The starting design is a 64-residue minibinder that lays two helices across a largely helical, hydrophobic face of its target, a DUF423 domain-containing protein from Ochrophyta.

Target: MVWHVVAALSGASGVGLGAIGAHRLKNKTEKEKNDWNTATRYQLIHSLALAVLPAYQRSNARTAAGVLFTSGIILFSGSIYTYILTDNIKMSGAAPLGGMAFIAGWLSLALLKR

Starting binder: SLEEFARRVEEVAEEGEEEEEEAERRYEEGEDPVEVVLDLVVKNVEIVEKKLGPVARKLASHLF

This is the structural model for those sequences.
């Protein structure tokens, strides 16, 4: 099952990025530190959601959740990390799409069957 | 509309099924898990941007 591998890599990197937030962002604003923590929290939550997907039957809904959660992590959390590291707020432009992907992914879970 | 959003999510699932099956084959055949996942991630982001990007940007302009 591929979703547990995605979850493992995303979850491990999320822990690492959380450590970066705690130790390497001393010269960033409070808003940037808060945004980084939000990005890390969302990455870890949705990594866990990906890890659970293999417990369900293969279905269109499961595939949708996997695609949407994975993409949400990149678009939401990834764009936030990028804007902070580059000091360029324009790099966060994909974050709303990432948030919508997360929402759609959670709604897709309502259709899963064991 | 909500019905359009739901239809676009169904399209995401349809395109994602092919990529999921390919990633599973590569993983089961012993390919490097990191390469398999990175390729899958890129493809999934492309699907979501294509199918949901226009609708999400429209909605985001009203919210932000």
């Amino acid at each position: 099952m591929v979703w547990h591998v995605v979850a493992a890599l995303s979850g491990a990197s999320g822990v690492g990025l959380g450590a970066i937030g705690a130790h390497r962002l001393k010269n960033k604003t409070e808003k940037e530190k808060n945004d980084w923590n939000t990005a890390t929290r969302y990455q870890l939550i949705h990594s866990l959601a990906l890890a659970v997907l293999p417990a369900y039957q293969r279905s269109n809904a499961r595939t949708a959740a996997g695609v949407l959660f994975t993409s949400g992590i990149i678009l939401f959390s990834g764009s936030i990390y990028t804007y902070i590291l580059t000091d360029n707020i324009k790099m966060s432009g994909a974050a709303p799409l990432g948030g919508m992907a997360f929402i759609a992914g959670w709604l897709s879970l309502a259709l899963l069957k064991r | 509309s909500l019905e359009e959003f739901a239809r676009r999510v169904e399209e995401v699932a349809e395109e994602g099924e092919e990529e999921e099956e390919e990633a599973e084959r590569r993983y089961e055949e012993g390919e490097d898990p990191v390469e398999v996942v990175l390729d899958l991630v890129v493809k999934n982001v492309e699907i979501v941007e294509k199918k949901l990007g226009p609708v999400a940007r429209k909605l985001a302009s009203h919210l932000f």

The binder's first helix brings glutamates to target Arg58 and Arg62, while its second runs mostly nonpolar side chains from target Val2 to Met100. Nothing here is measured: every structure and binding outcome is a computed prediction. Each mutant is made from the running best and compared with it.

Binder Glu24 touches target Val2 and pairs with Arg58, while binder Tyr27 rests against target His4 and Val5. What's the verdict on E24D with Y27M? Favorable: predicted binding is stronger, and both replacements carry forward. Asp24 keeps the salt bridge and hydrogen-bonds to the Val2 backbone, and Met27 meets Val2 and Val5. The shorter acid may fit better here, though either replacement could be responsible.

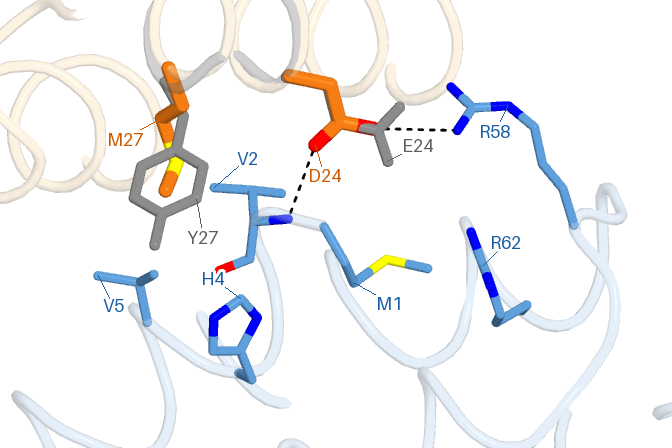
E24D and Y27M, old side chains in gray and new in orange, with target Val2, His4, Val5 and Arg58 in blue. Only one of the repeated predictions is pictured each time, with dashes for its possible hydrogen bonds; a bond that most other predictions lack is treated as absent in the text.

Tighter or looser after M27L, at the methionine now touching target Val2 and Val5? Neither, really, in the prediction, so Met27 stays. Leucine retains only Val2, suggesting that the Val5 contact adds little.

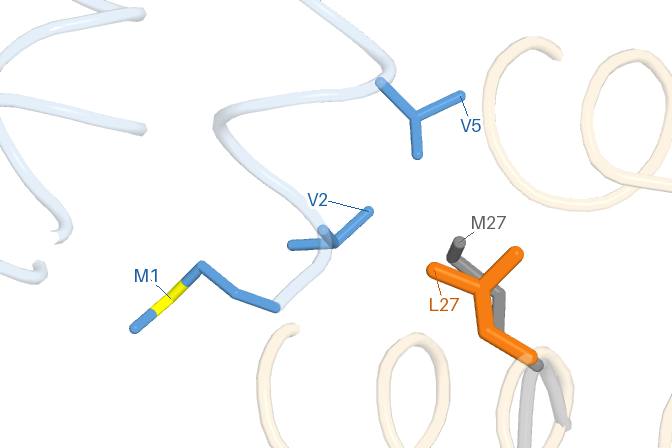
M27L beside target Met1, Val2 and Val5.

Binder Glu17 grazes target Asn60 and Thr63, and binder Leu40 lies against target Val2 and Trp3. Does E17L with L40Y weaken the hold? Yes, the predicted hold is far weaker, and the pair is dropped. Leu17 meets target Arg58, and Tyr40 keeps the old partners. Binder Pro33 gains target Val5, while binder Val34 loses target Leu9. The larger ring may shift the helix, or losing an acid near arginine may hurt.

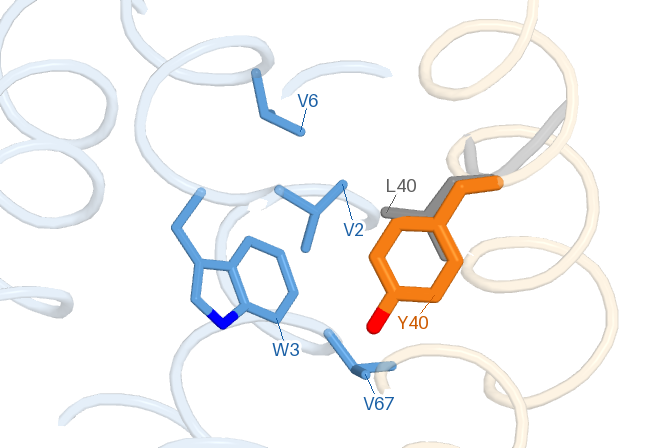
L40Y among target Val2, Trp3, Val6 and Val67.

Binder Arg57 has no steady contact with the target. How does R57Y fare? Favorably: modelled binding strengthens, and this becomes the running best. Tyr57 lies against target Pro96 and Leu97 and hydrogen-bonds to the backbone of Gly93. An aromatic ring probably suits this nonpolar patch better than a flexible, charged chain.

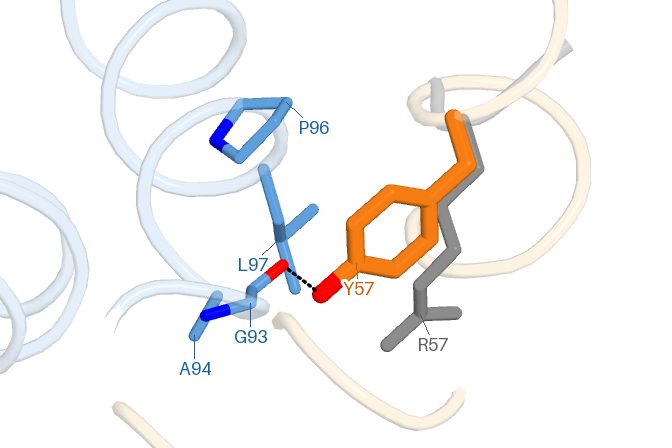
R57Y with target Gly93, Ala94, Pro96 and Leu97.

Binder Val41 sits against target Thr70 and Ile74. Is binding tighter or looser with V41I? It is predicted to be about the same, and valine stays. Isoleucine touches the same residues, so its extra carbon seems to find nothing new.

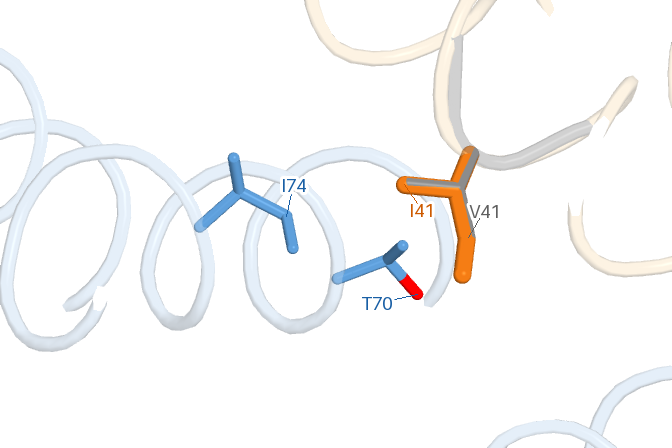
V41I next to target Thr70 and Ile74.

Binder Ala13 contacts target Asn60 and Ala64. Does A13Q reduce the grip? Yes, the computed grip is reduced, so alanine remains. Glutamine keeps both partners, but neighboring binder Val12 loses target Leu68. A longer side chain may prop the helices apart where they approach closely.

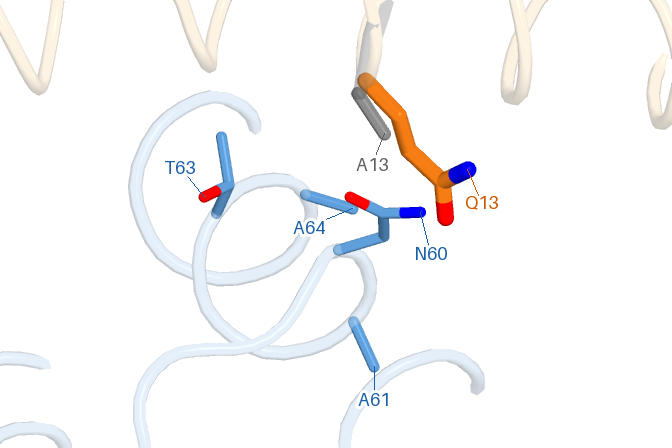
A13Q near target Asn60, Thr63 and Ala64.

Binder Val48 touches target Ser71 and Leu97, and binder Ala56 touches target Met100. What's the verdict on V48L with A56L? Very unfavorable: predicted binding is much weaker, and neither is kept. Leu48 adds target Ala101 and Leu56 adds Leu97, yet binder Phe5, Val12 and Val45 lose target Met100, Leu68 and Leu75, respectively. Added bulk at one or both sites probably wins local contact at the expense of the wider fit.

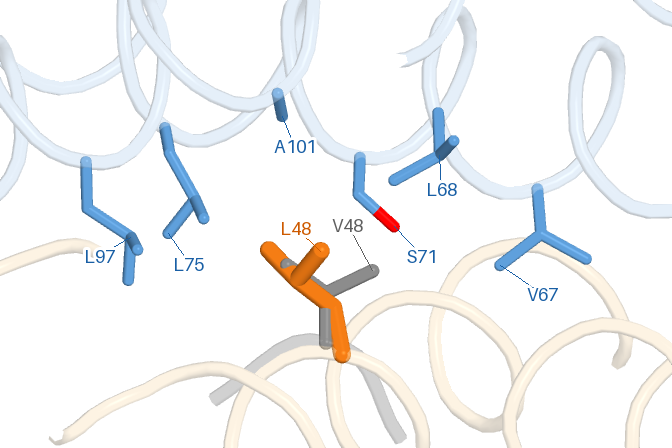
V48L among target Ser71, Leu75, Leu97 and Ala101.

Tighter or looser after A56G, which removes the methyl group touching target Met100? Tighter, by prediction, and this is the new running best. Gly56 only brushes target Leu97 and Met100. Binder Tyr57 gains target Ala94 while giving up Pro96 and the Gly93 hydrogen bond. Glycine usually costs helix stability, but here it may let the helix settle differently; the contacts alone don't explain the gain.

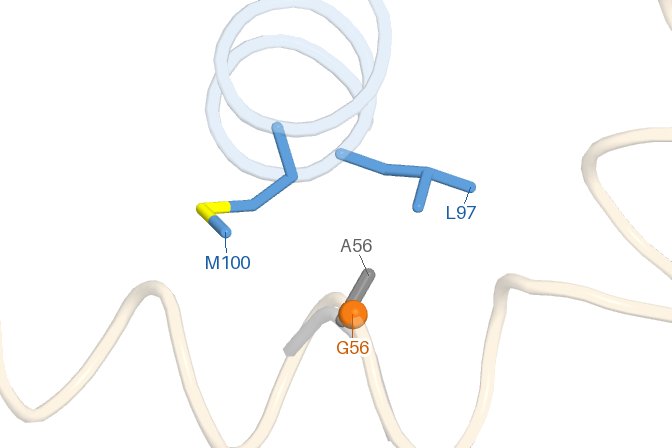
A56G opposite target Leu97 and Met100.

Binder Phe5 leans on target Met100 and Ala104. Does F5L loosen the hold? No, the modelled hold is essentially unaffected, and the running best keeps Phe5. Leu5 makes no steady contact, but binder Leu52 picks up target Ala101, which may compensate. Binder Glu21 also lies less snugly against target Arg58.

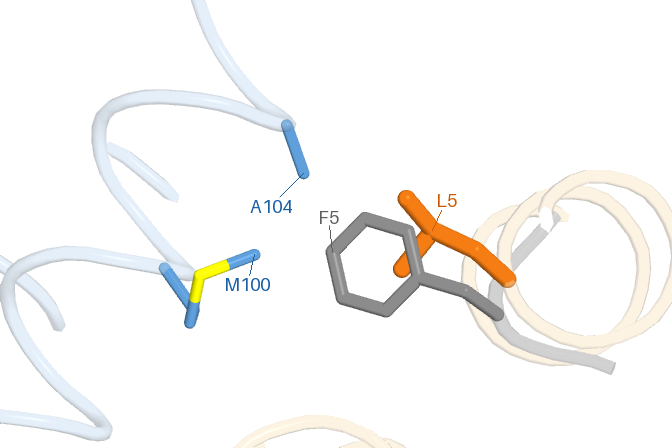
F5L with target Met100 and Ala104.

Binder Val9 lies just within reach of target Leu68, Ala104 and Ser108. How does V9F turn out? Unfavorably: weaker binding is predicted, and valine stays. Phe9 presses against target Ala64, Leu68 and Ser108, while binder Phe5, Val12 and Ala13 lose Met100, Leu68 and Ala64, respectively. The ring appears to displace its own neighbors from the target.

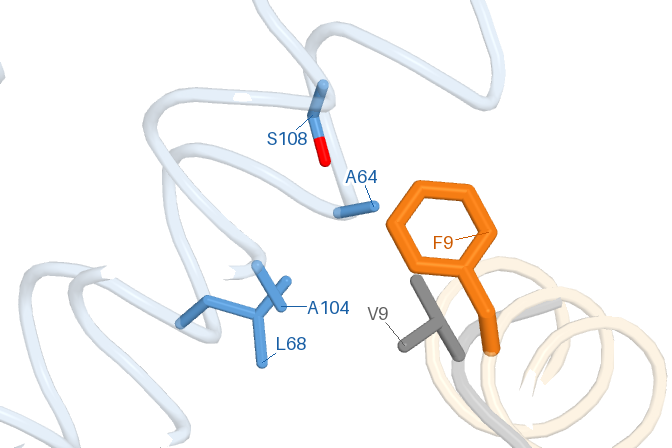
V9F among target Ala64, Leu68, Ala104 and Ser108.

Binder Glu49 now rests on target Leu75. Does E49S make binding tighter or looser? Neither, as computed, so Glu49 remains. Serine only skims target Leu75 and Leu97, and binder Val48 loses Leu97. Binder Tyr57 trades target Ala94 back for Gly93 and Pro96, and these shifts may roughly cancel.

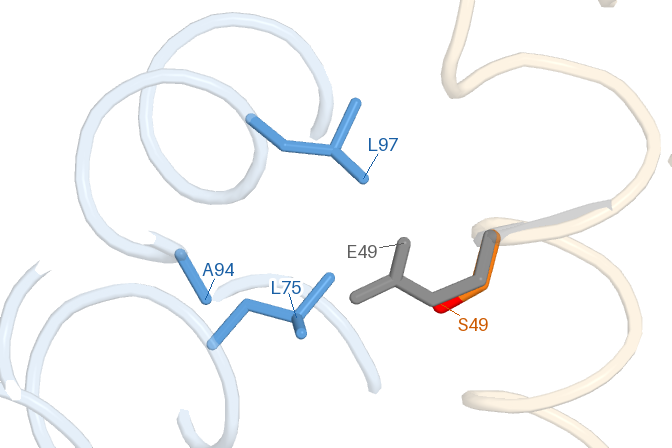
E49S near target Leu75, Ala94 and Leu97.

Binder Glu21 lies along target Arg58 and forms a salt bridge with it. Does E21D cost any grip? No, the expected grip is about the same, and the running best stands. The shorter aspartate keeps the bridge without lying along the arginine, so that close fit seems dispensable.

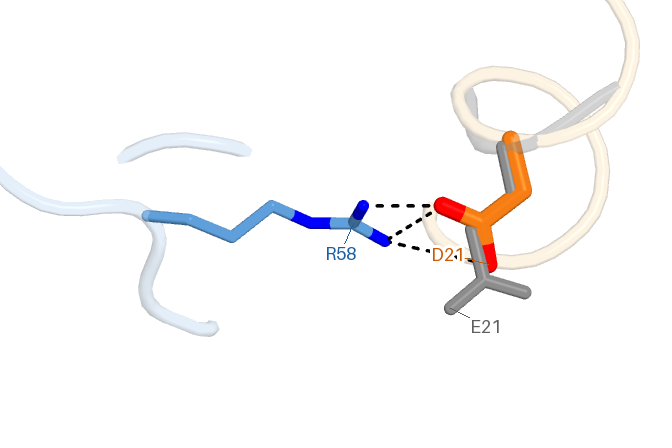
E21D beside target Arg58.

What, then, is the verdict on E21M, which removes the charge facing target Arg58? Indifferent: predicted binding shows no real change, and Glu21 stays. Methionine hardly reaches the arginine, and binder Glu17 slips off target Thr63. Even the salt bridge seems to add little, perhaps because water competes for both charges.

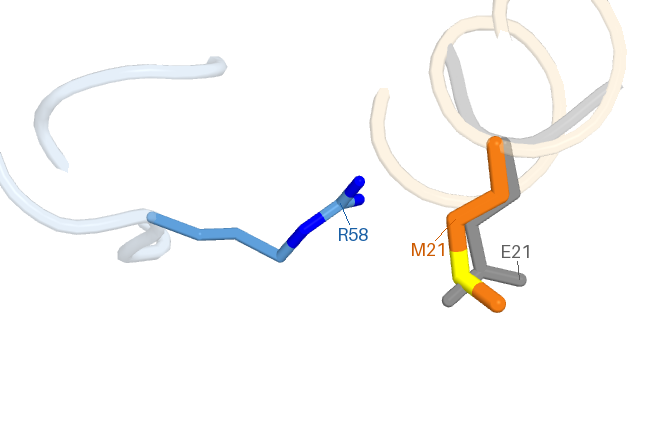
E21M beside target Arg58.

Binder Glu20 hydrogen-bonds to target Trp3 and Thr63, lies against that tryptophan, and pairs with Arg62. Tighter or looser after E20A? Looser, in the prediction, so glutamate is retained. Ala20 has only a glancing contact with Trp3. Binder Glu17 forms a salt bridge to target Arg58 and a hydrogen bond to Thr63, apparently too little to replace the lost network.

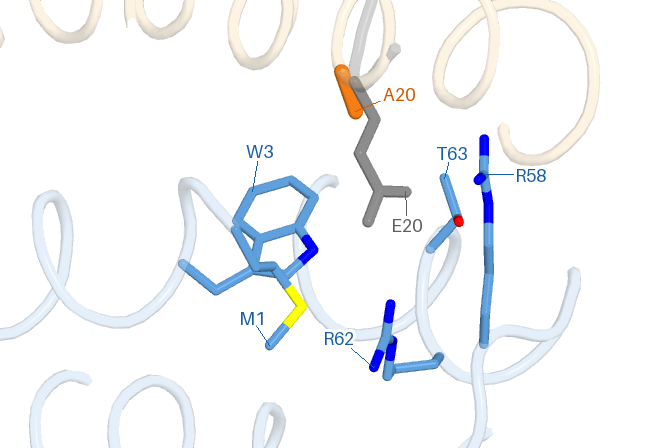
E20A with target Trp3, Arg58, Arg62 and Thr63.

Binder Asp24 hydrogen-bonds to the backbone of target Val2. Does D24H reduce the hold? Yes, the modelled hold is reduced, and aspartate stays. Histidine loses that bond and merely grazes target Met1, while binder Ala23 and Glu21 lose close contact with target Val2 and Arg58, respectively. A small carboxylate probably suits the start of this target helix, where backbone NH groups are typically free.

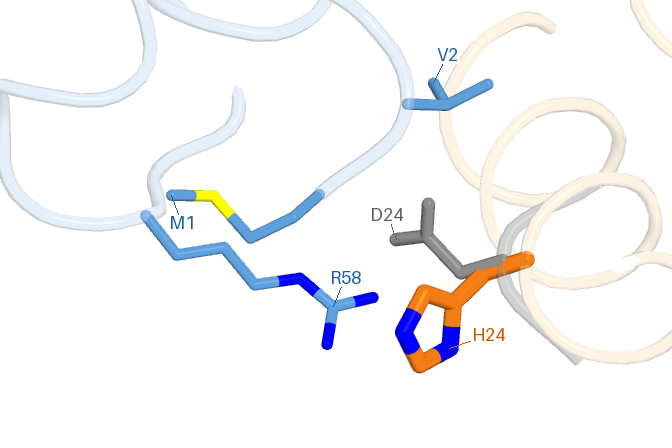
D24H near target Met1, Val2 and Arg58.

Binder Val9 lightly contacts target Leu68, Ala104 and Ser108, and binder Ala60 sits on target Pro96 and Met100. What's the verdict on V9Y with A60Q? Unfavorable: computed binding is weaker, and both are discarded. Tyr9 meets target Ala64 and Leu68 and hydrogen-bonds to Ser108, and Gln60 keeps alanine's partners. However, binder Phe5 loses Met100 and Ala104, and binder Val12 loses Leu68. The resemblance to V9F suggests crowding by the ring, though Gln60 may contribute.

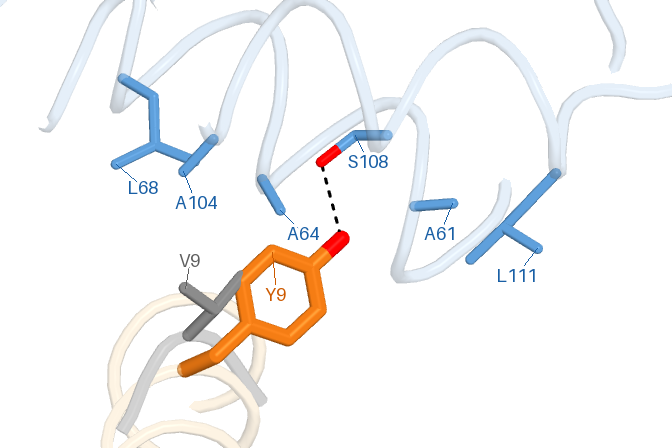
V9Y among target Ala64, Leu68, Ala104 and Ser108.

The overall best design carries E24D, Y27M, A56G and R57Y. It is predicted to bind far better than the start, and its interface is modelled with confidence.

Final binder: SLEEFARRVEEVAEEGEEEEEEADRRMEEGEDPVEVVLDLVVKNVEIVEKKLGPVGYKLASHLF

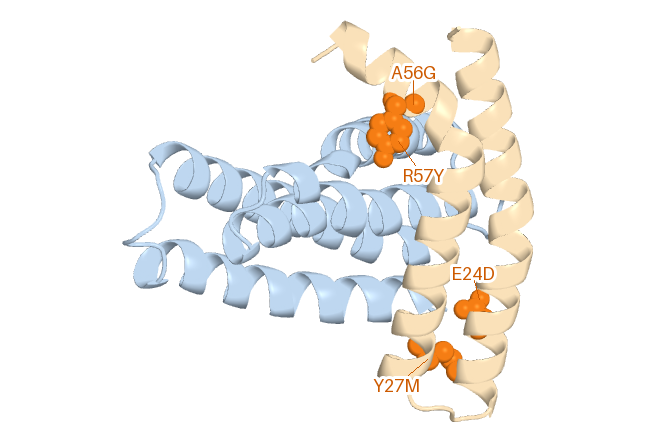
The final complex, with the target in pale blue, the binder in pale orange and the side chains that differ from the start as orange spheres.

So what does this target want from a binder? At the polar end, the predictions favor glutamate at binder position 20, engaging target Trp3, Thr63 and Arg62, and aspartate at 24, reaching the target's Val2 backbone. The charge at 21 is optional, and methionine or leucine serves at 27. Through the middle, binder Val12, Val37, Leu40, Val41, Val45 and Val48 supply modest nonpolar side chains along target Val6, Val67, Ile74 and their neighbors. Near target Leu97 and Met100, the predictions favor glycine at binder position 56 and tyrosine at 57.

They disfavor bulk where the surfaces already fit: glutamine at binder position 13, an aromatic ring at 9, leucines together at 48 and 56, and Leu17 combined with Tyr40. Against this target, a larger side chain is best judged by whether its neighbors keep their contacts.